# Recognition of biotin carboxyl carrier protein by a helical minibinder

The target is the bacterial biotin carboxyl carrier protein, which carries biotin between the catalytic sites of acetyl-CoA carboxylase.

Target sequence: MDIKEIRQLIKIVETSNINEFEIEEKDKRIKITKQSEGTVTVAQAPVMAAPAPAAAPVPAATPAPAPAESAPAAKPKSDKLVEVRSPMVGTFYRAPAPDADPYTEVGKSVKSGDVLCIVEAMKLMNEIESEVSGKVVDILVENAQPVEYNQVLFVIEKE

Starting binder, 81 residues in three helices: SHYEKNAMIILFLIIIIALFRAYRKSPSLFSKKAAKQLAKLARRFRKKVLKKALENEEIREAFMEFNEDYRLFKKEYRKNN

Folding the sequences together gives this model.
């Protein structure tokens, strides 16, 4: 967890009705209000939010998010074809349940953020979302088949 | 330490879940900008936590609850936007 994500969370609360936001679950209570400790750090006072020991290191976090070698293959832009890859090893499912309709099909249009499939491991059903809006050109894996990390699952023609 | 980082991940998941539920209960409490930022934060954090959830059962359980509320949040968010 980065200090940047904490700042973004604080910003979300700040732009809403922050004085009304309070979490009480089980024996834990988390209150996000304007406390004397300042806006940035207020969130962690009661929980000892393990004060960002790694706060400083983050600086370098972004330098290479661009898997810099972005120009590795120097490959020409495919005509808007975008590959959707599995973020984990698991079992590929095209529908949320055995008797449900598939999330999508070849030839169907999808929007950014639409769920395309599930990859399941250790009872964790991870929904895979499209990063782009476009049309599904191909589905490279059959339902209920194992998939590997970074295996291509879908090809989408970006709009 | 690993224990402290895991506890922070779980805490952050809980906080975001609470924000999801607040949005579903009263979307008007969130400006359009705030809701958009919540959606962006949730999507990025979900990707970051996935590996940890595969390695740690407590994180995995919290992450499963997070994903359920995230799905419901997205449904409500699309209705309002």
């Amino acid at each position: 967890m980065d200090i940047k994500e904490i700042r973004q969370l604080i910003k979300i609360v700040e732009t809403s009705n922050i004085n009304e936001f309070e979490i009480e679950e089980k024996d834990k209570r988390i209150k996000i209000t304007k406390q004397s400790e300042g806006t940035v750090t207020v969130a962690q006072a009661p929980v000892m939010a393990a004060p960002a020991p790694a706060a400083a290191p983050v600086p370098a976090a972004t330098p290479a998010p661009a898997p810099a070698e972005s120009a590795p293959a120097a490959k020409p832009k495919s005509d808007k074809l975008v590959e959707v890859r599995s973020p984990m090893v698991g079992t590929f499912y095209r529908a949320p349940a055995p008797d449900a309709d598939p999330y999508t099909e070849v030839g169907k249009s999808v929007k950014s953020g639409d769920v395309l499939c599930i990859v399941e491991a250790m009872k964790l059903m991870n929904e895979i979302e499209s990063e782009v809006s476009g049309k599904v050109v191909d589905i490279l894996v059959e339902n209920a088949q194992p998939v590997e990390y970074n295996q291509v699952l879908f090809v989408i023609e970006k709009e | 330490s690993h224990y402290e980082k895991n506890a922070m991940i779980i805490l952050f998941l809980i906080i975001i879940i609470a924000l999801f539920r607040a949005y579903r209960k009263s979307p008007s409490l969130f400006s359009k900008k705030a809701a958009k930022q919540l959606a962006k934060l949730a999507r990025r954090f979900r990707k970051k936590v996935l590996k940890k959830a595969l390695e740690n059962e407590e994180i995995r359980e919290a992450f499963m609850e997070f994903n359920e509320d995230y799905r419901l949040f997205k449904k409500e968010y699309r209705k309002n936007n």

The site has two parts. Near the target's N-terminus, a helix and neighbouring strands present hydrophobic residues such as Leu9, Ile12 and Phe21 alongside the acidic Asp2 and Glu5. Its C-terminal domain offers a nonpolar patch around Pro87, Met88 and Leu124, and an acidic surface that includes Asp114, Glu127, Glu129 and Glu131.

All structures and binding outcomes here are computed; none is measured. Each round makes a mutation in the incumbent, the best design so far, and compares the two.

## 1. A39Y

A39Y, in binder helix 2, is predicted to be highly advantageous and gives the new incumbent. Alanine has no persistent contact, and tyrosine only grazes target Ser112 and Gly113. However, binder Arg43, Lys74 and Arg78 gain hydrogen bonds to this same target loop, so the ring may help indirectly, by settling polar neighbours against it.

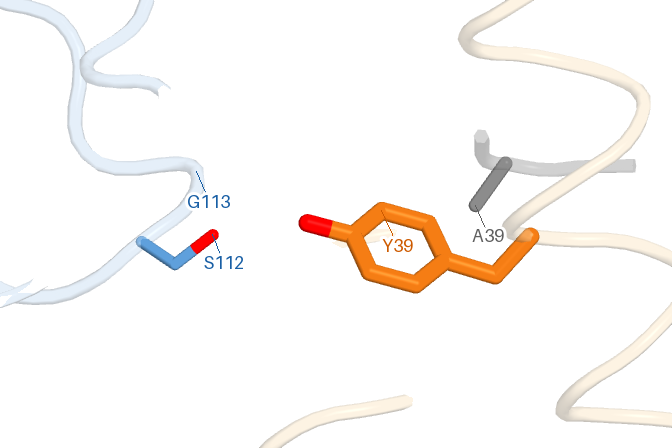
A39Y beside target Ser112 and Gly113, with the old side chain gray, the new one orange and target residues blue. Each close-up shows one of several predicted models, with close polar atoms joined by dashes; a bond that most other predictions lack is treated as absent in the text.

## 2. F30Y

F30Y, in the loop after binder helix 1, is predicted to be tolerated, leaving the incumbent in place. Either ring rests against target Ile18, and the added hydroxyl finds no evident partner.

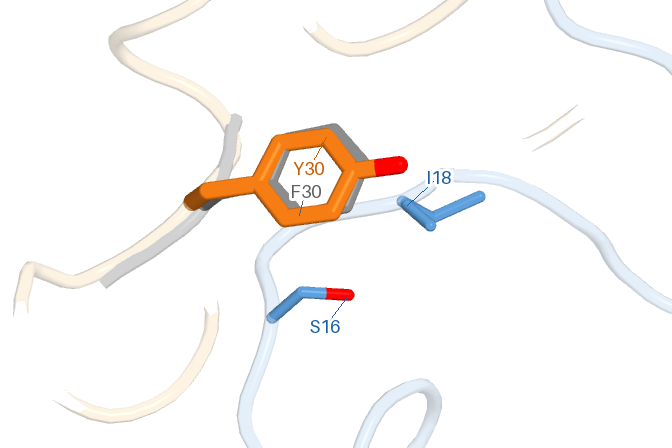
F30Y with target Ser16 and Ile18, the old binder superimposed on the new pose.

## 3. F45I

With F45I in helix 2, the design is a better predicted binder and becomes the incumbent. Phenylalanine has no steady contact in the preceding incumbent, whereas isoleucine packs against target Glu5. The compact, branched side chain may fit better beside the target helix. Binder Arg46 also gains a salt bridge to target Glu129, which could contribute.

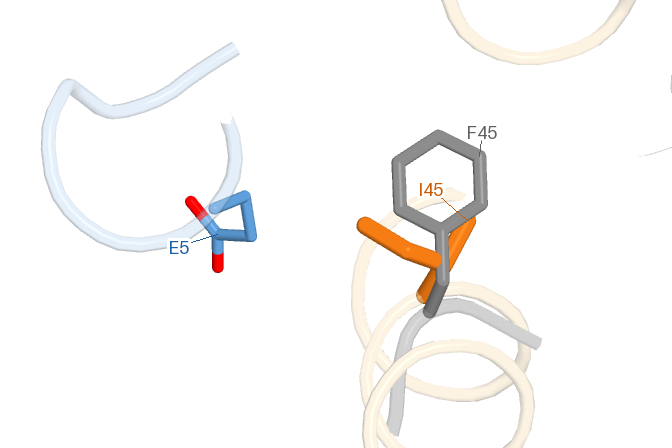
F45I beside target Glu5.

## 4. Q37L

Q37L, also in helix 2, leaves the design about as likely to bind, by the model, and is not kept. Glutamine lies against target Ile12 and has a backbone hydrogen bond with Gln8. Leucine loses that bond but contacts both Lys11 and Ile12, while binder Ile45 reaches target Met1. Added packing plausibly offsets the polar loss.

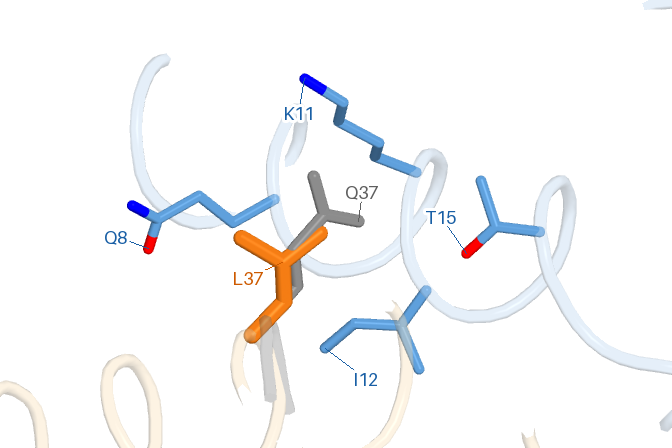
Q37L among target Gln8, Lys11, Ile12 and Thr15.

## 5. S28Q

The loop mutation S28Q is predicted to be neutral, so the incumbent stands. Serine's backbone hydrogen bond with target Asn17 gives way to a glancing contact. Elsewhere, binder Arg71 gains a salt bridge to target Glu127, perhaps compensating.

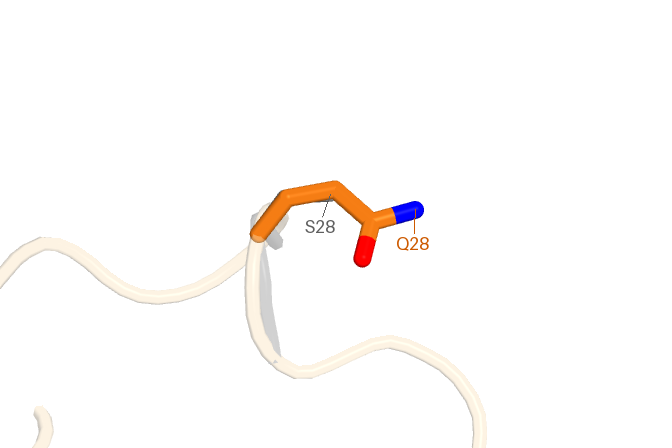
S28Q, with the old binder superimposed on the new pose and no target residue near enough to draw.

## 6. L54Y

L54Y, in helix 2, is predicted to be severely damaging and is discarded. Leucine sits against target Met88 and Leu124; with tyrosine, the binder cannot be placed reliably. A reasonable inference is that this nonpolar patch accommodates an aliphatic side chain more readily than a long, rigid ring with a polar tip.

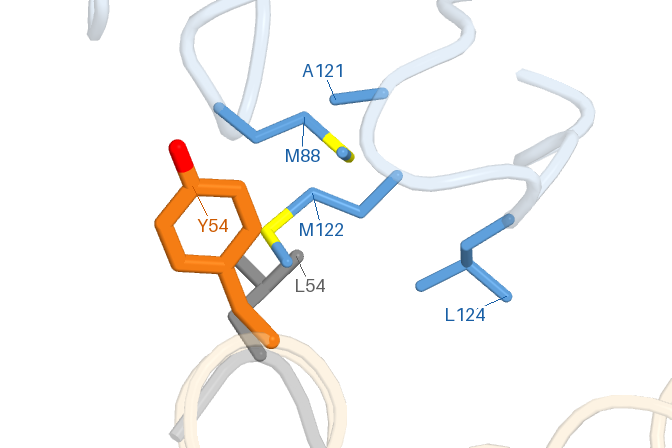
L54Y with target Met88, Ala121, Met122 and Leu124.

## 7. I16M

The helix 1 variant I16M is expected to be a stronger binder and takes over as incumbent. Isoleucine has no lasting contact, and the more flexible methionine merely brushes target Leu9. Meanwhile, binder Ser28 and Gln37 lose backbone hydrogen bonds with the target, and binder Ala34 leaves target Ser16. These contacts do not explain the improvement.

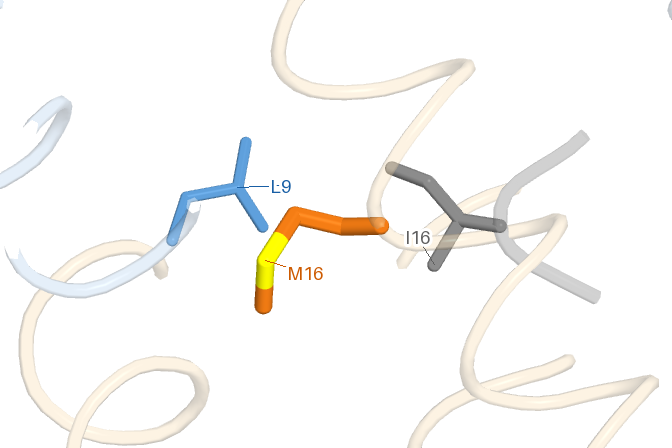
I16M beside target Leu9.

## 8. I15T

I15T, in helix 1, yields a comparable predicted binder and is not carried forward. Both side chains meet target Leu9, although binder Arg60 loses its packing against target Leu124. Threonine shares isoleucine's β-branching and keeps a methyl group, which may suffice here.

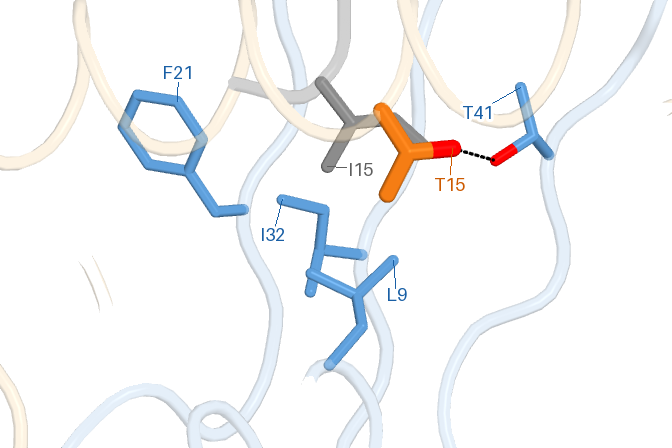
I15T with target Leu9, Phe21, Ile32 and Thr41.

## 9. Y3I

By the model, binding is about as likely after Y3I, near the start of helix 1, and the incumbent is unchanged. Neither residue engages the target consistently, which probably explains why the ring is dispensable.

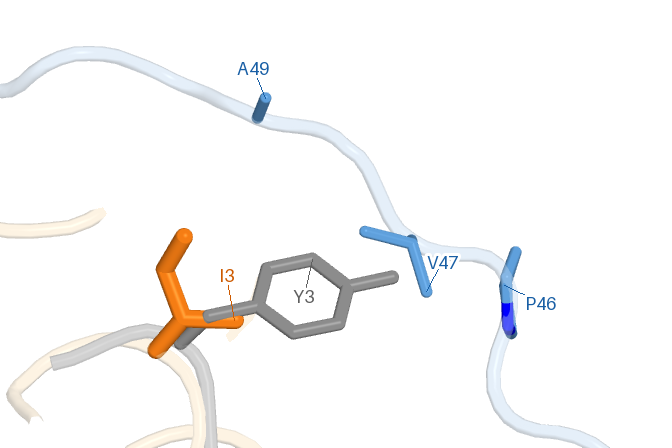
Y3I with target Pro46, Val47 and Ala49.

## 10. E58F

E58F, in helix 3, is predicted to be tolerated but is not adopted. Exchanging a charge for an aromatic ring is a large chemical change, yet neither residue holds a target contact. Extra hydrophobic surface seems to offer little without a partner.

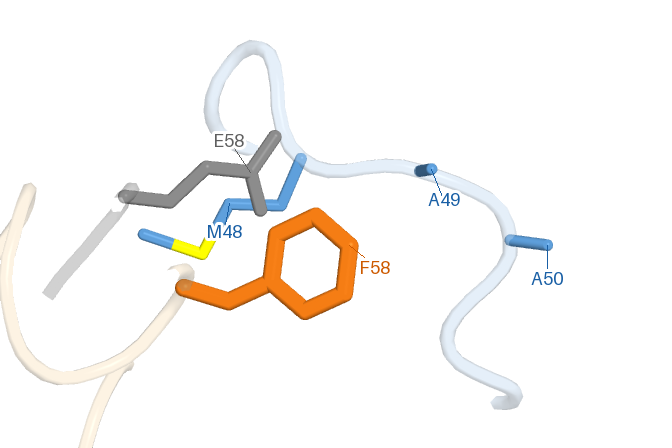
E58F with target Met48, Ala49 and Ala50.

## 11. R71N

R71N, in helix 3, makes a far poorer predicted binder, and the incumbent stays. Arginine only skims target Glu127, whereas asparagine hydrogen-bonds to it, so the contacts alone do not account for the decline. One possibility is that positive charge near this acidic surface matters even without a close ion pair.

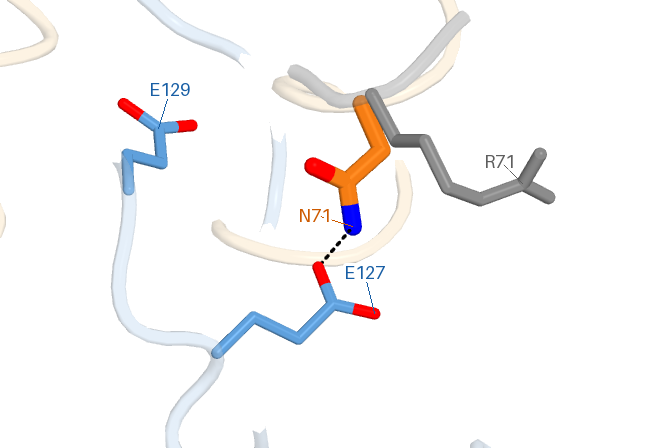
R71N beside target Glu127 and Glu129.

## 12. F12Y

The helix 1 variant F12Y is expected to bind about as strongly as the incumbent and does not replace it. Both rings nestle among target Met1, Glu5, Ile6 and Leu9. Tyrosine adds a hydrogen bond to the Glu5 backbone, and binder Ser28 recovers its bond with target Asn17. Such bonds may only repay the cost of removing polar groups from water.

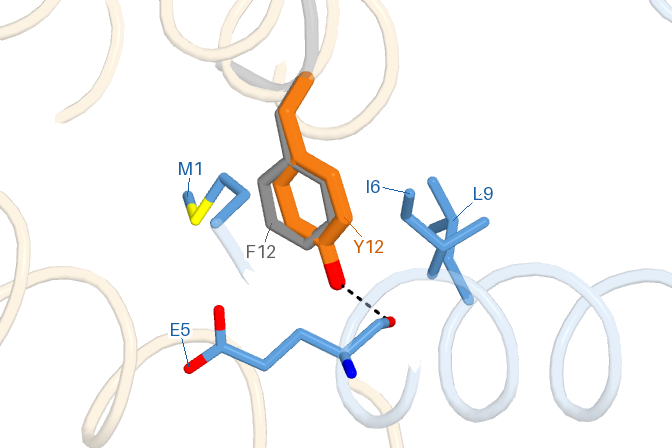
F12Y among target Met1, Glu5, Ile6 and Leu9.

## 13. L29F

In the binder loop, L29F is predicted to be tolerated, with no gain to carry forward. The main-chain hydrogen bond with target Asn17 and the packing against Ile18 both persist, and the ring also leans on Asn17. A bond between backbones needs no particular side chain, which may explain the indifference.

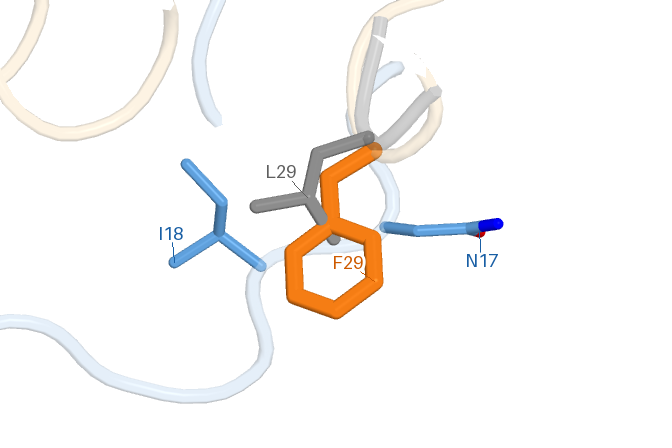
L29F beside target Asn17 and Ile18.

## 14. L50F

L50F, in helix 2, makes the design much less likely to bind, by the model, and leucine is retained. It fits against target Pro87, Met88 and Asn126, whereas the phenylalanine variant has no dependable bound arrangement. Since both residues are hydrophobic, size or shape is the likelier obstacle.

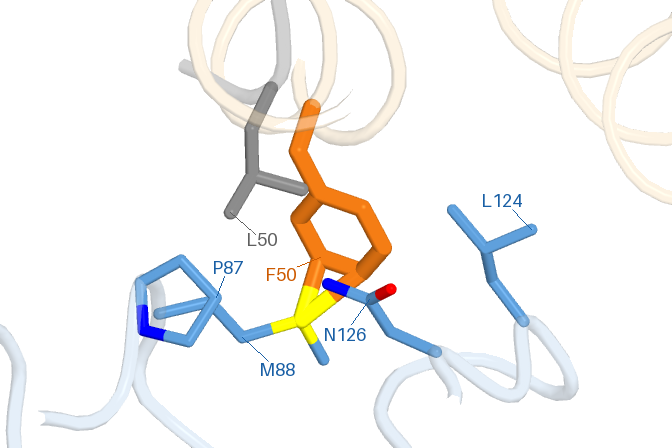
L50F with target Pro87, Met88, Leu124 and Asn126.

## 15. K74L

A much weaker binder is expected from K74L, in helix 3, so the incumbent holds. Lysine forms a salt bridge with target Glu129 and a hydrogen bond to the Gly113 backbone. A leucine side chain can supply neither, which may be why the variant's position on the target becomes uncertain.

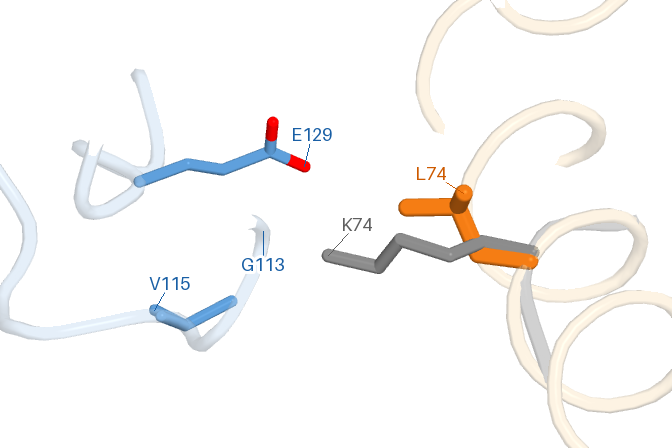
K74L with target Gly113, Val115 and Glu129, the variant superimposed on the earlier design's pose.

## 16. R46Y

R46Y, in helix 2, is predicted to be very damaging and is set aside. Arginine hydrogen-bonds to target Asn126 and the Glu127 backbone while pairing with Glu129. With tyrosine, no convincing complex emerges. A neutral phenol presumably cannot replace a guanidinium group that combines charge with hydrogen bonding in several directions.

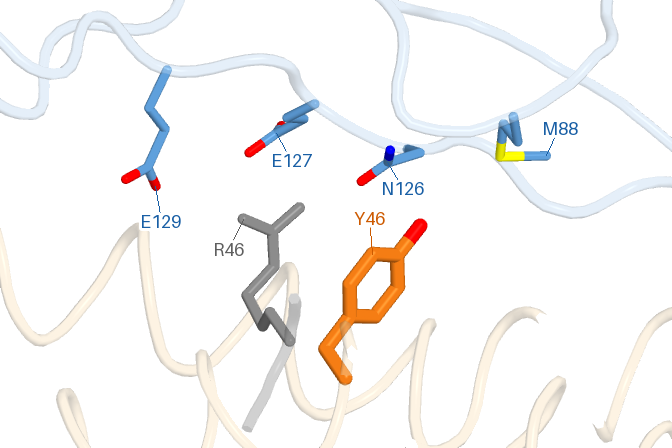
R46Y with target Met88, Asn126, Glu127 and Glu129.

## 17. R78Y

R78Y, near the end of helix 3, gives a poorer predicted binder and is not kept. Arginine's salt bridge with target Asp114 is exchanged for a hydrogen bond to the Ser112 backbone. On this acidic surface, the neutral bond appears to be an incomplete substitute.

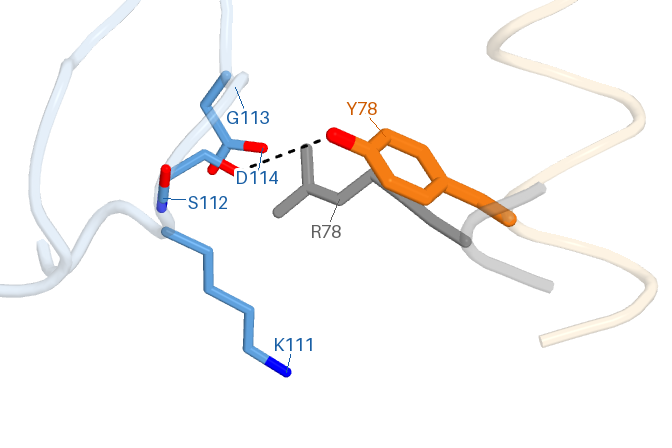
R78Y with target Lys111, Ser112, Gly113 and Asp114.

## What the target wants from a binder

The best design overall is the incumbent from round 7, which carries A39Y, F45I and I16M and is a far better predicted binder than the start.

Final sequence: SHYEKNAMIILFLIIMIALFRAYRKSPSLFSKKAAKQLYKLARRIRKKVLKKALENEEIREAFMEFNEDYRLFKKEYRKNN

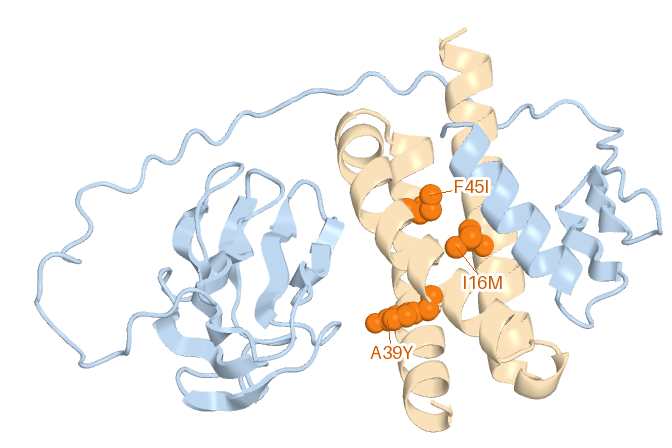
The final complex, with the target pale blue, the binder pale orange and the side chains from I16M, A39Y and F45I as orange spheres.

The predictions favor positive side chains facing the target's acidic C-terminal surface. Binder Arg46 and Lys74 pair with target Glu129, and binder Arg78 with target Asp114. The neutral replacements tried at these positions and at binder Arg71 all fare worse, even when they form a hydrogen bond. Binder Arg43 and Lys47 extend this network but are untested.

Against the patch around target Met88, the model prefers leucine at binder positions 50 and 54 to the aromatic residues tried. The target's N-terminal region appears more forgiving: binder Phe12, Ile15, Leu29, Phe30 and Gln37 each accept a substitute that preserves packing. Binder Leu41 also packs there, and Lys48 pairs with target Asp2 and Glu5, though neither is varied.

Tyr39, Ile45 and Met16 are favored in the binder despite modest direct contacts. The predictions support keeping them, maintaining nonpolar contact with the target's N-terminal helix, and avoiding both bulky rings beside target Met88 and the loss of positive charge opposite the acidic surface.